Side-chain mutations in a minibinder against a Burkholderiales RTX toxin-activating lysine-acyltransferase

The site on this RTX toxin-activating lysine-acyltransferase posed a problem of covering a largely nonpolar surface, spread over helices, strands and loops, while accommodating the polar groups scattered among its leucines and valines. All complexes were modeled, and every binding outcome is a prediction drawn from those models rather than a measurement.

Target sequence: MLQQAANRHTLLSELEWRVMPALVLNQAKLYLKDEAPVAFVSWAKLSEEVAQRYQAGPHQLTLADWASGEQIWLIDVFTPYGGAQEVLRNLREKVFAGQVLRQLVPVGSAQVKLVTWPATEAGTS

Starting binder sequence: NKKRKKKIKKIIKKYLKEFEKDMDKFFKKFPKKKSPAFFFLAILKVYLLVFKKIRKEVKDPEDLAYIHKVLSKPFFKYIKYILN

Here is the predicted structure of the unmutated complex.
Amino acid sequence: MLQQAANRHTLLSELEWRVMPALVLNQAKLYLKDEAPVAFVSWAKLSEEVAQRYQAGPHQLTLADWASGEQIWLIDVFTPYGGAQEVLRNLREKVFAGQVLRQLVPVGSAQVKLVTWPATEAGTS
Amino acid sequence: NKKRKKKIKKIIKKYLKEFEKDMDKFFKKFPKKKSPAFFFLAILKVYLLVFKKIRKEVKDPEDLAYIHKVLSKPFFKYIKYILN
């Protein structure tokens, strides 16, 4: 019970900077099944300078940072009912075909790992 | 300036009403017990769709930031409510 309350407060404190910019900028996609939303993904468009700062830390972005450049960085991949692989495939093949995708993924206590998905070259193949 | 602010105020009132209507529609369509994850996604969907419509009517980034500042308040109120 107390752990759930702490998780709720952590989620609320992060929504302002992690989620709301995506909704305002329309840099997000909802996935539906039978008219019910089942997944939410969001991305920032970063300049190289902002991307380097984001990687180095703190791992947060301002509203201005979210639209600072052209690099596609996944911020949230929220799949509470599973299906993350299908969502990522859709992002790589349909939404961002021909573009490199990047994401900072937590790998432990206060540490992150850069994950990169190379561009699909389908349009030239 | 005063005319522009009055227009923005009308837009905010219009889309707050639309937000409430769309949330009610989701609850009626899915009347059985729903998880916090379901309601979270529903609130995100409504806010995203509402802002997509706002962006068709409002182009000035400063106006969009102000509308967001005002509309985010009820958004977080609903989030807090569904998370208990």

The 84-residue binder met the site mainly through its second and third helices. Helix 2 lay across the target's strands and reached target Leu23 and Val24, while helix 3 covered target Leu12, Leu15 and Met20. Each candidate carried mutations in the binder and was compared with the incumbent, the best design up to that point.

1. Leu48Phe improved predicted binding. In helix 2, the leucine had touched target Leu23 and Leu30; the phenylalanine kept these and extended to target Asn26 and Ala28. The broader ring may have fitted this mostly nonpolar patch better, although binder Phe30 lost contact with target Ala36. This candidate became the incumbent.

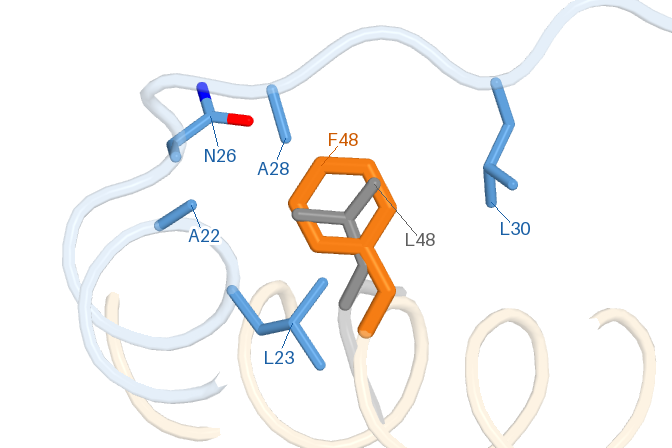
Leu48Phe near target Leu23, Asn26, Ala28 and Leu30, with the old side chain in gray, the new one in orange and target residues in blue. Throughout, dashed lines are the polar contacts of just the one model drawn; the discussion ignores those that don't recur across predictions.

2. Pro36Leu + Leu41Met + Arg55Tyr + Leu64Thr greatly reduced predicted binding. Positions 36 and 64 had no lasting target contact before or after. In helix 2, Met41 traded target Pro80 for Ala39 and Phe40. Tyr55 kept arginine's hydrogen bond to the target Val24 backbone but lost those to the Leu23 backbone and Asn26. The loss could not be assigned to any single mutation.

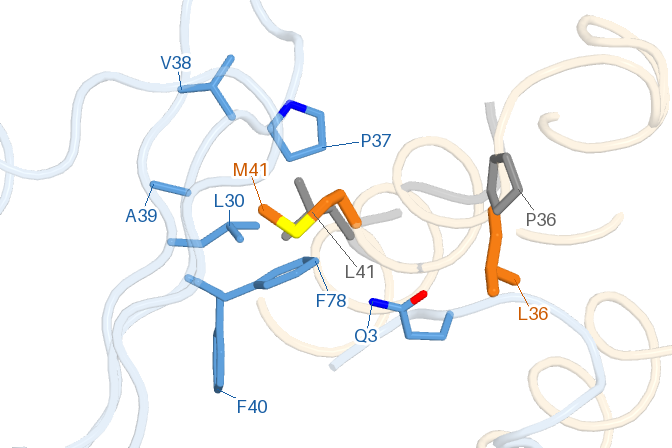
Leu41Met and Pro36Leu, with target Pro37, Val38, Ala39, Phe40 and Phe78.

3. With Lys45Tyr, predicted binding was improved. This helix 2 lysine had lain against target Leu30 and Pro37 and hydrogen-bonded to the Glu35 backbone. Tyrosine gave up that bond but added target Leu32, and binder Phe26 met target Pro37. An uncharged, largely nonpolar side chain probably suited these strand residues better. The mutation joined Leu48Phe in the incumbent.

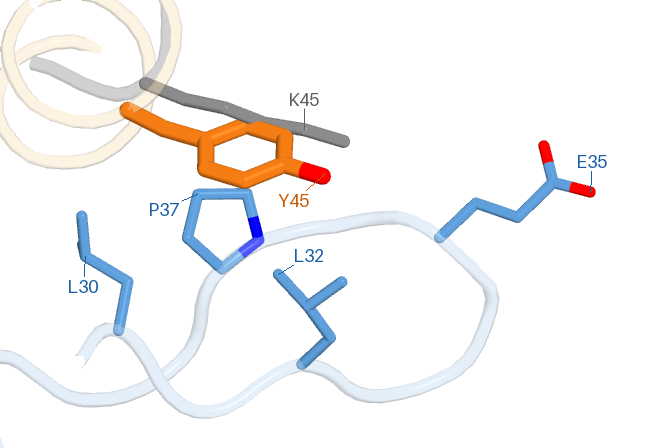
Lys45Tyr beside target Leu30, Leu32, Glu35 and Pro37.

4. Arg55His caused a large reduction in predicted binding. The helix 2 arginine had only grazed target Val24, Leu25 and Asn26, and the shorter histidine made no persistent contact. Binder Leu44, Phe48 and Lys80 also lost target Val19, Asn26 and Leu12, respectively. Arginine's reach or charge may have mattered more than its light contacts suggested.

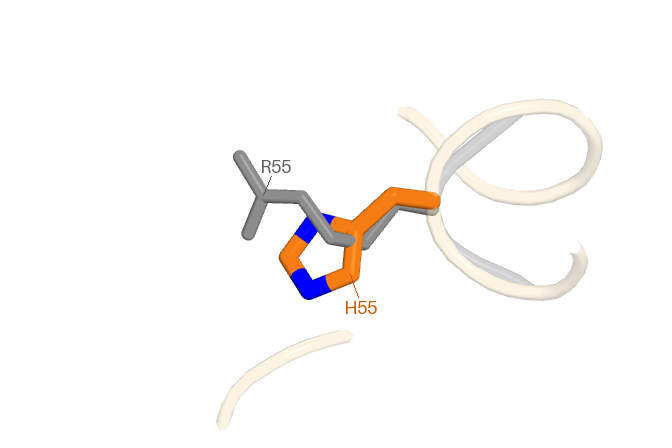
Arg55His, with the old binder laid onto the new pose and no target residue near enough to be drawn.

5. Lys80Arg left predicted binding essentially unchanged. Both side chains rested against target Leu12 from helix 3, presumably through the aliphatic stem that lysine and arginine share. The incumbent was retained.

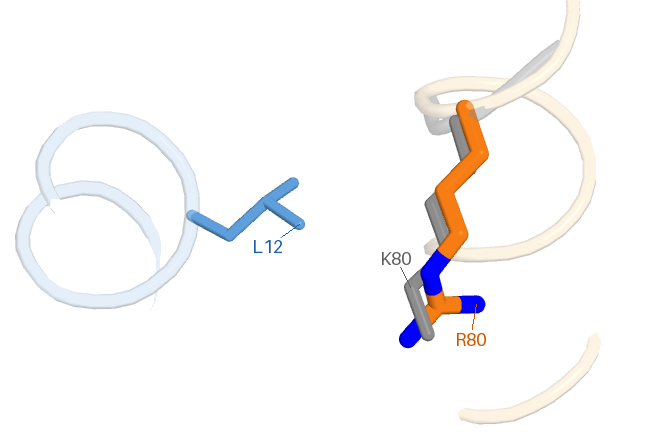
Lys80Arg next to target Leu12.

6. Predicted binding was reduced by Phe48Asn. The small amide still touched target Leu23 and Leu30 but no longer reached Asn26 or Ala28. Binder Arg55 gained contact with target Asn26 and a hydrogen bond to the Leu23 backbone. These changes described a local rearrangement without establishing the cause of the loss.

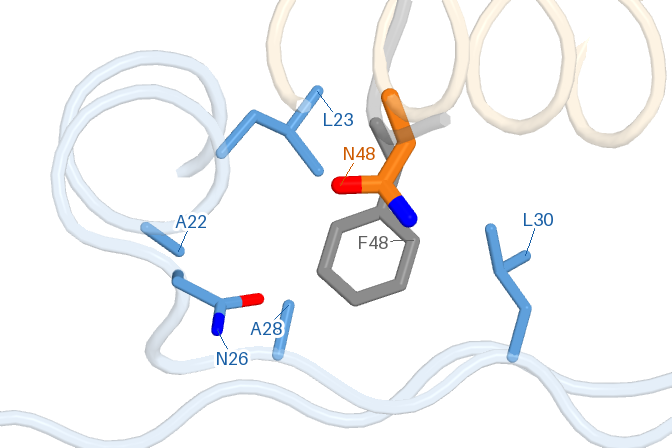
Phe48Asn among target Ala22, Leu23, Asn26, Ala28 and Leu30.

7. Ser72Gly reduced predicted binding. The serine's faint contact with target Met20 disappeared, and binder Tyr47, Phe48 and His68 lost target Met20, Asn26 and Val24, respectively, although binder Phe51 and Arg55 gained contacts. Glycine tends to destabilize helices, so it may have disturbed the seating of helix 3.

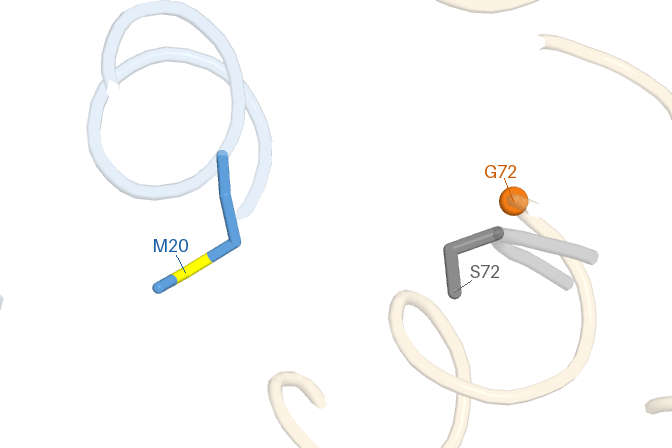
Ser72Gly near target Met20.

8. For Lys52Glu, predicted binding was reduced. The helix 2 lysine had brushed target Asn26, whereas glutamate had no stable partner. Binder Tyr47, Phe48 and Phe51 lost target Met20, Asn26 and Val24, respectively. No salt bridge was broken, so any effect of the charge reversal was probably indirect.

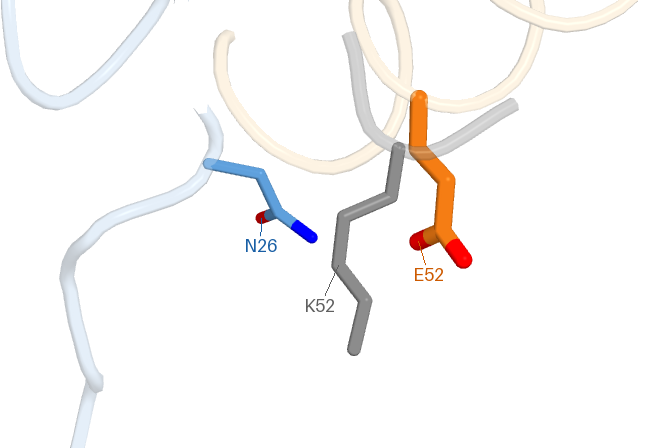
Lys52Glu near target Asn26.

9. Phe40Leu + Ala42Val + Phe48Trp + Leu83Val left predicted binding about the same. In helix 2, Leu40 kept target Phe78 but lost Leu15, and Val42 sat more firmly against target Pro37. Trp48 retained target Leu23, Ala28 and Leu30 and hydrogen-bonded to Asn26 and the Ala28 backbone. In helix 3, Val83 met target Arg8 instead of skimming Leu12. Gains and losses may have cancelled, and the incumbent stayed.

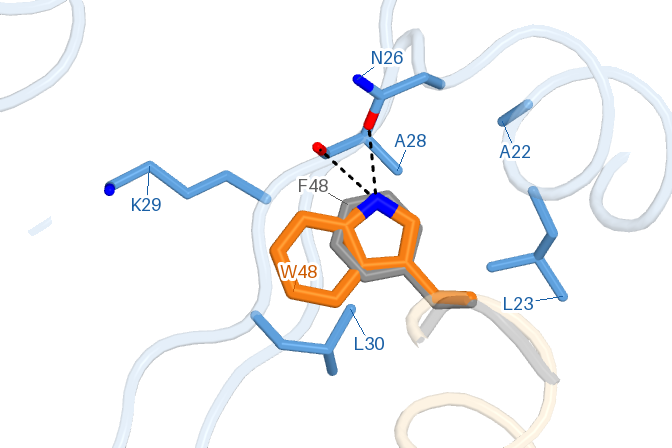
Phe48Trp with target Leu23, Asn26, Ala28 and Leu30.

10. Ala37Lys + Leu44Val + Arg55Tyr + Phe76Trp reduced predicted binding. In helix 2, Lys37 added target Phe78 to Pro80, the shorter Val44 lost target Leu23, and Tyr55 touched target Asn26 and hydrogen-bonded to the Leu23 backbone. In helix 3, Trp76 kept target Leu12 but lost Leu15, Glu16 and Met20. The binder shifted on the target, and binder Phe38 lost its backbone hydrogen bond to target Tyr81. Individual effects could not be separated.

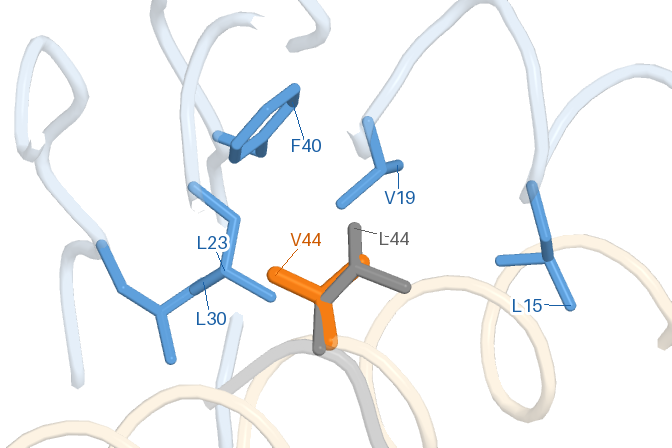
Leu44Val with target Leu15, Val19, Leu23, Leu30 and Phe40.

11. With Phe48Asp, predicted binding was essentially unchanged. Like asparagine, aspartate kept target Leu23 and Leu30 and lost Asn26 and Ala28, while binder Arg55 made the same new contacts. The contacts did not explain why a charged residue was tolerated where the amide was not, but the result showed that a ring was not essential. The incumbent kept Phe48.

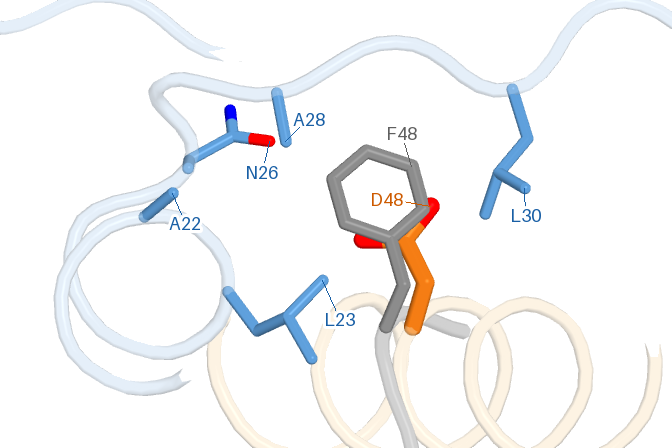
Phe48Asp among target Ala22, Leu23, Asn26, Ala28 and Leu30.

12. Tyr45Leu made little difference to predicted binding. Leucine held target Leu30 and Pro37 but lost Leu32, and binder Asn84 gained a hydrogen bond to target Arg8. Nonpolar character therefore seemed more important here than the ring or hydroxyl. Tyr45 was retained.

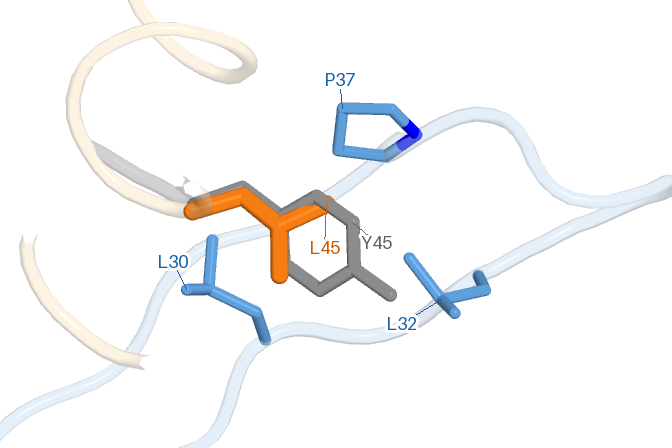
Tyr45Leu beside target Leu30, Leu32 and Pro37.

13. Predicted binding was sharply reduced by Leu44Phe. Leucine had fitted among target Val19, Leu23 and Phe40, whereas the ring touched only Val19. Despite some new contacts elsewhere, binder Tyr47, Phe48 and His68 lost target Met20, Asn26 and Val24, respectively. The ring was probably the wrong shape for this space in the middle of helix 2 and displaced its neighbors.

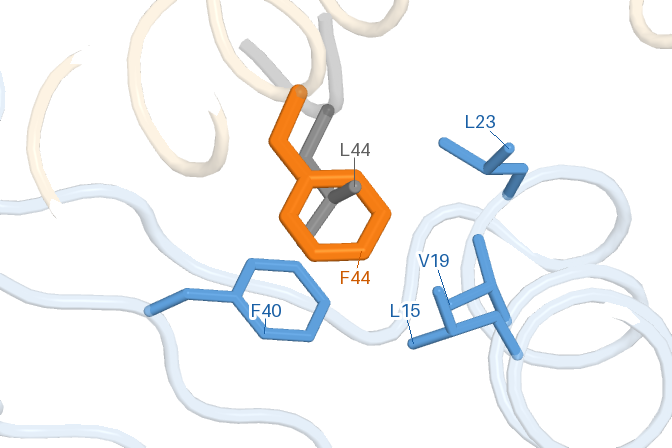
Leu44Phe with target Leu15, Val19, Leu23 and Phe40.

14. Lys29Gln + Leu41Met + Ala42Leu + Ser72Asn strongly reduced predicted binding. In helix 1, neutral Gln29 lost the salt bridge to target Glu35. Met41 gave up target Val38 and Pro80 and gained Phe40, while Leu42, like alanine, only skimmed target Pro37. Asn72 hydrogen-bonded to target Glu16 instead of grazing Met20. The missing charge pair and altered strand contacts were plausible causes, but neither was isolated.

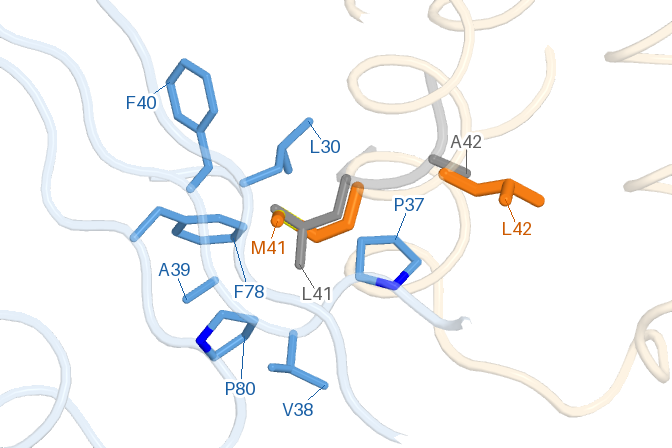
Leu41Met and Ala42Leu, with target Pro37, Val38, Ala39, Phe40, Phe78 and Pro80.

15. Ser72Leu reduced predicted binding. Leucine lay against target Glu16 rather than Met20, placing a nonpolar group by an acidic residue, and binder Tyr47 and Phe75 both lost target Met20. With glycine also unfavorable, this position appeared to suit a small side chain, though not the absence of one.

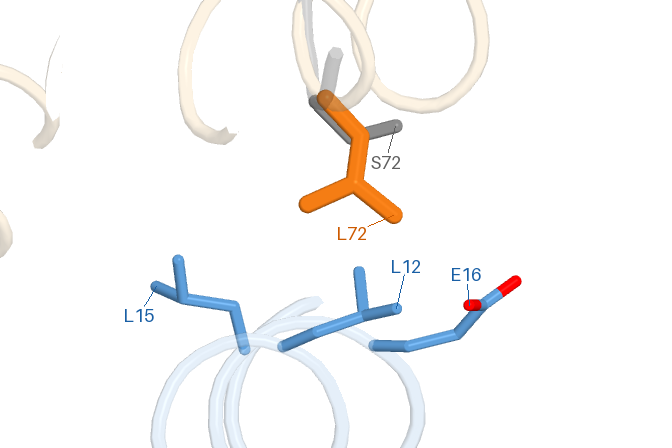
Ser72Leu with target Leu12, Leu15 and Glu16, the old binder laid onto the new pose.

16. Tyr45Phe + Lys52Gln + Arg55Tyr + His68Met left predicted binding greatly reduced. Phe45 preserved contact with target Leu30, Leu32 and Pro37, as did Met68 in helix 3 with target Met20 and Val24. Gln52 hydrogen-bonded to target Asn26, and Tyr55 to the target Val24 backbone. Binder Leu44 and Phe48 lost target Val19 and Asn26, respectively, but the contacts hardly accounted for so large a decline.

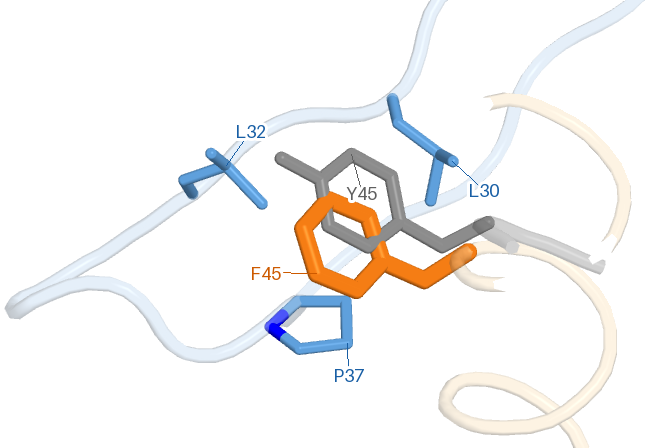
Tyr45Phe beside target Leu30, Leu32 and Pro37.

17. Lys10Arg + Phe38Leu + Phe76Tyr + Lys80Arg improved predicted binding. Position 10, in helix 1, remained clear of the target. Leu38 kept the backbone hydrogen bond to target Tyr81 and added Pro37. Tyr76 lost target Met20 but held Leu12 and Leu15 and hydrogen-bonded to both Glu16 and its backbone; binder His68 also bonded to target Glu16. Arg80, neutral when tested alone, only grazed target Leu12. Supplying the glutamate with polar partners may have helped, but no mutation could be credited individually. All four entered the incumbent.

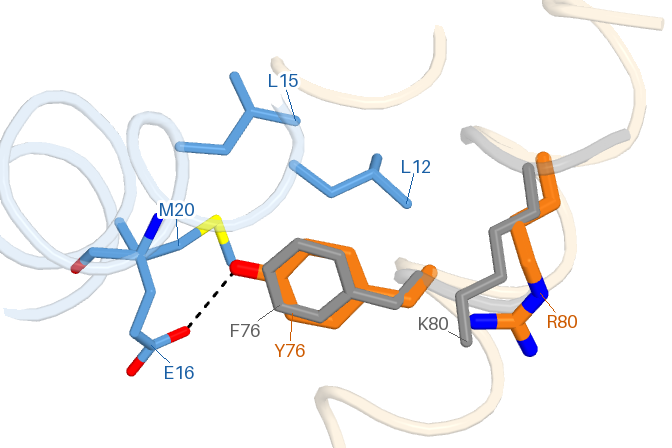
Phe76Tyr and Lys80Arg, with target Leu12, Leu15, Glu16 and Met20.

18. Leu38Phe + Phe48Gln + Phe51Met + Tyr76Phe brought a steep reduction in predicted binding. Phe38 kept leucine's contacts, and Met51 still touched target Val24. Gln48 hydrogen-bonded to the target Ala28 backbone and kept Leu30 but lost Leu23 and Asn26. Phe76, lacking the hydroxyl, lost the hydrogen bonds to target Glu16 and the contact with Leu12. Binder Leu44 also left target Val19 and Leu23. These losses may have acted together.

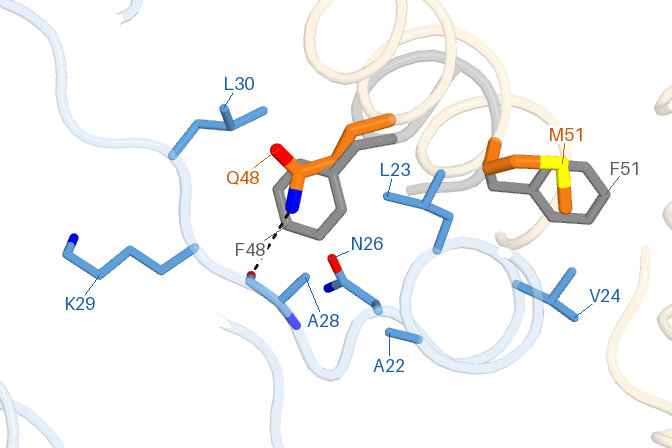
Phe48Gln and Phe51Met, with target Leu23, Val24, Asn26, Ala28 and Leu30.

The best design overall was candidate 17, carrying Lys10Arg + Phe38Leu + Lys45Tyr + Leu48Phe + Phe76Tyr + Lys80Arg. Its predicted binding was greatly improved over the starting binder, and its interface was modeled with confidence.

Final binder sequence: NKKRKKKIKRIIKKYLKEFEKDMDKFFKKFPKKKSPALFFLAILYVYFLVFKKIRKEVKDPEDLAYIHKVLSKPFYKYIRYILN

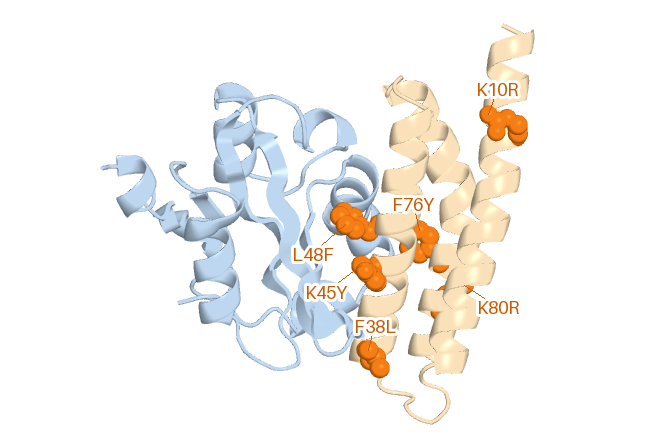
The whole final complex, with the target in pale blue, the binder in pale orange and side chains differing from the start as orange spheres.

The predictions favored a nonpolar face on helix 2 with closely fitted side chains. Binder Leu41 spanned target Pro37 to Phe40, Phe78 and Pro80, and binder Leu44 fitted among target Val19, Leu23 and Phe40. Position 45 favored tyrosine or leucine over lysine against target Leu30. Position 48 favored phenylalanine over leucine or asparagine, though aspartate was tolerated, as was tryptophan alongside other mutations. On helix 3, the preferred design covered target Leu12, Leu15 and Met20 with binder Phe75, Tyr76 and Ile79, and offered target Glu16 hydrogen bonds from binder Tyr76 and His68. At the edges, it kept basic residues at 52 and 55, serine at 72, and the salt bridge from binder Lys29 to target Glu35.

The predictions argued against phenylalanine at 44, histidine at 55, glutamate at 52, and glycine or leucine at 72. Methionine at 41 and tyrosine at 55 appeared only in unfavorable combinations and so remained suspect rather than individually excluded.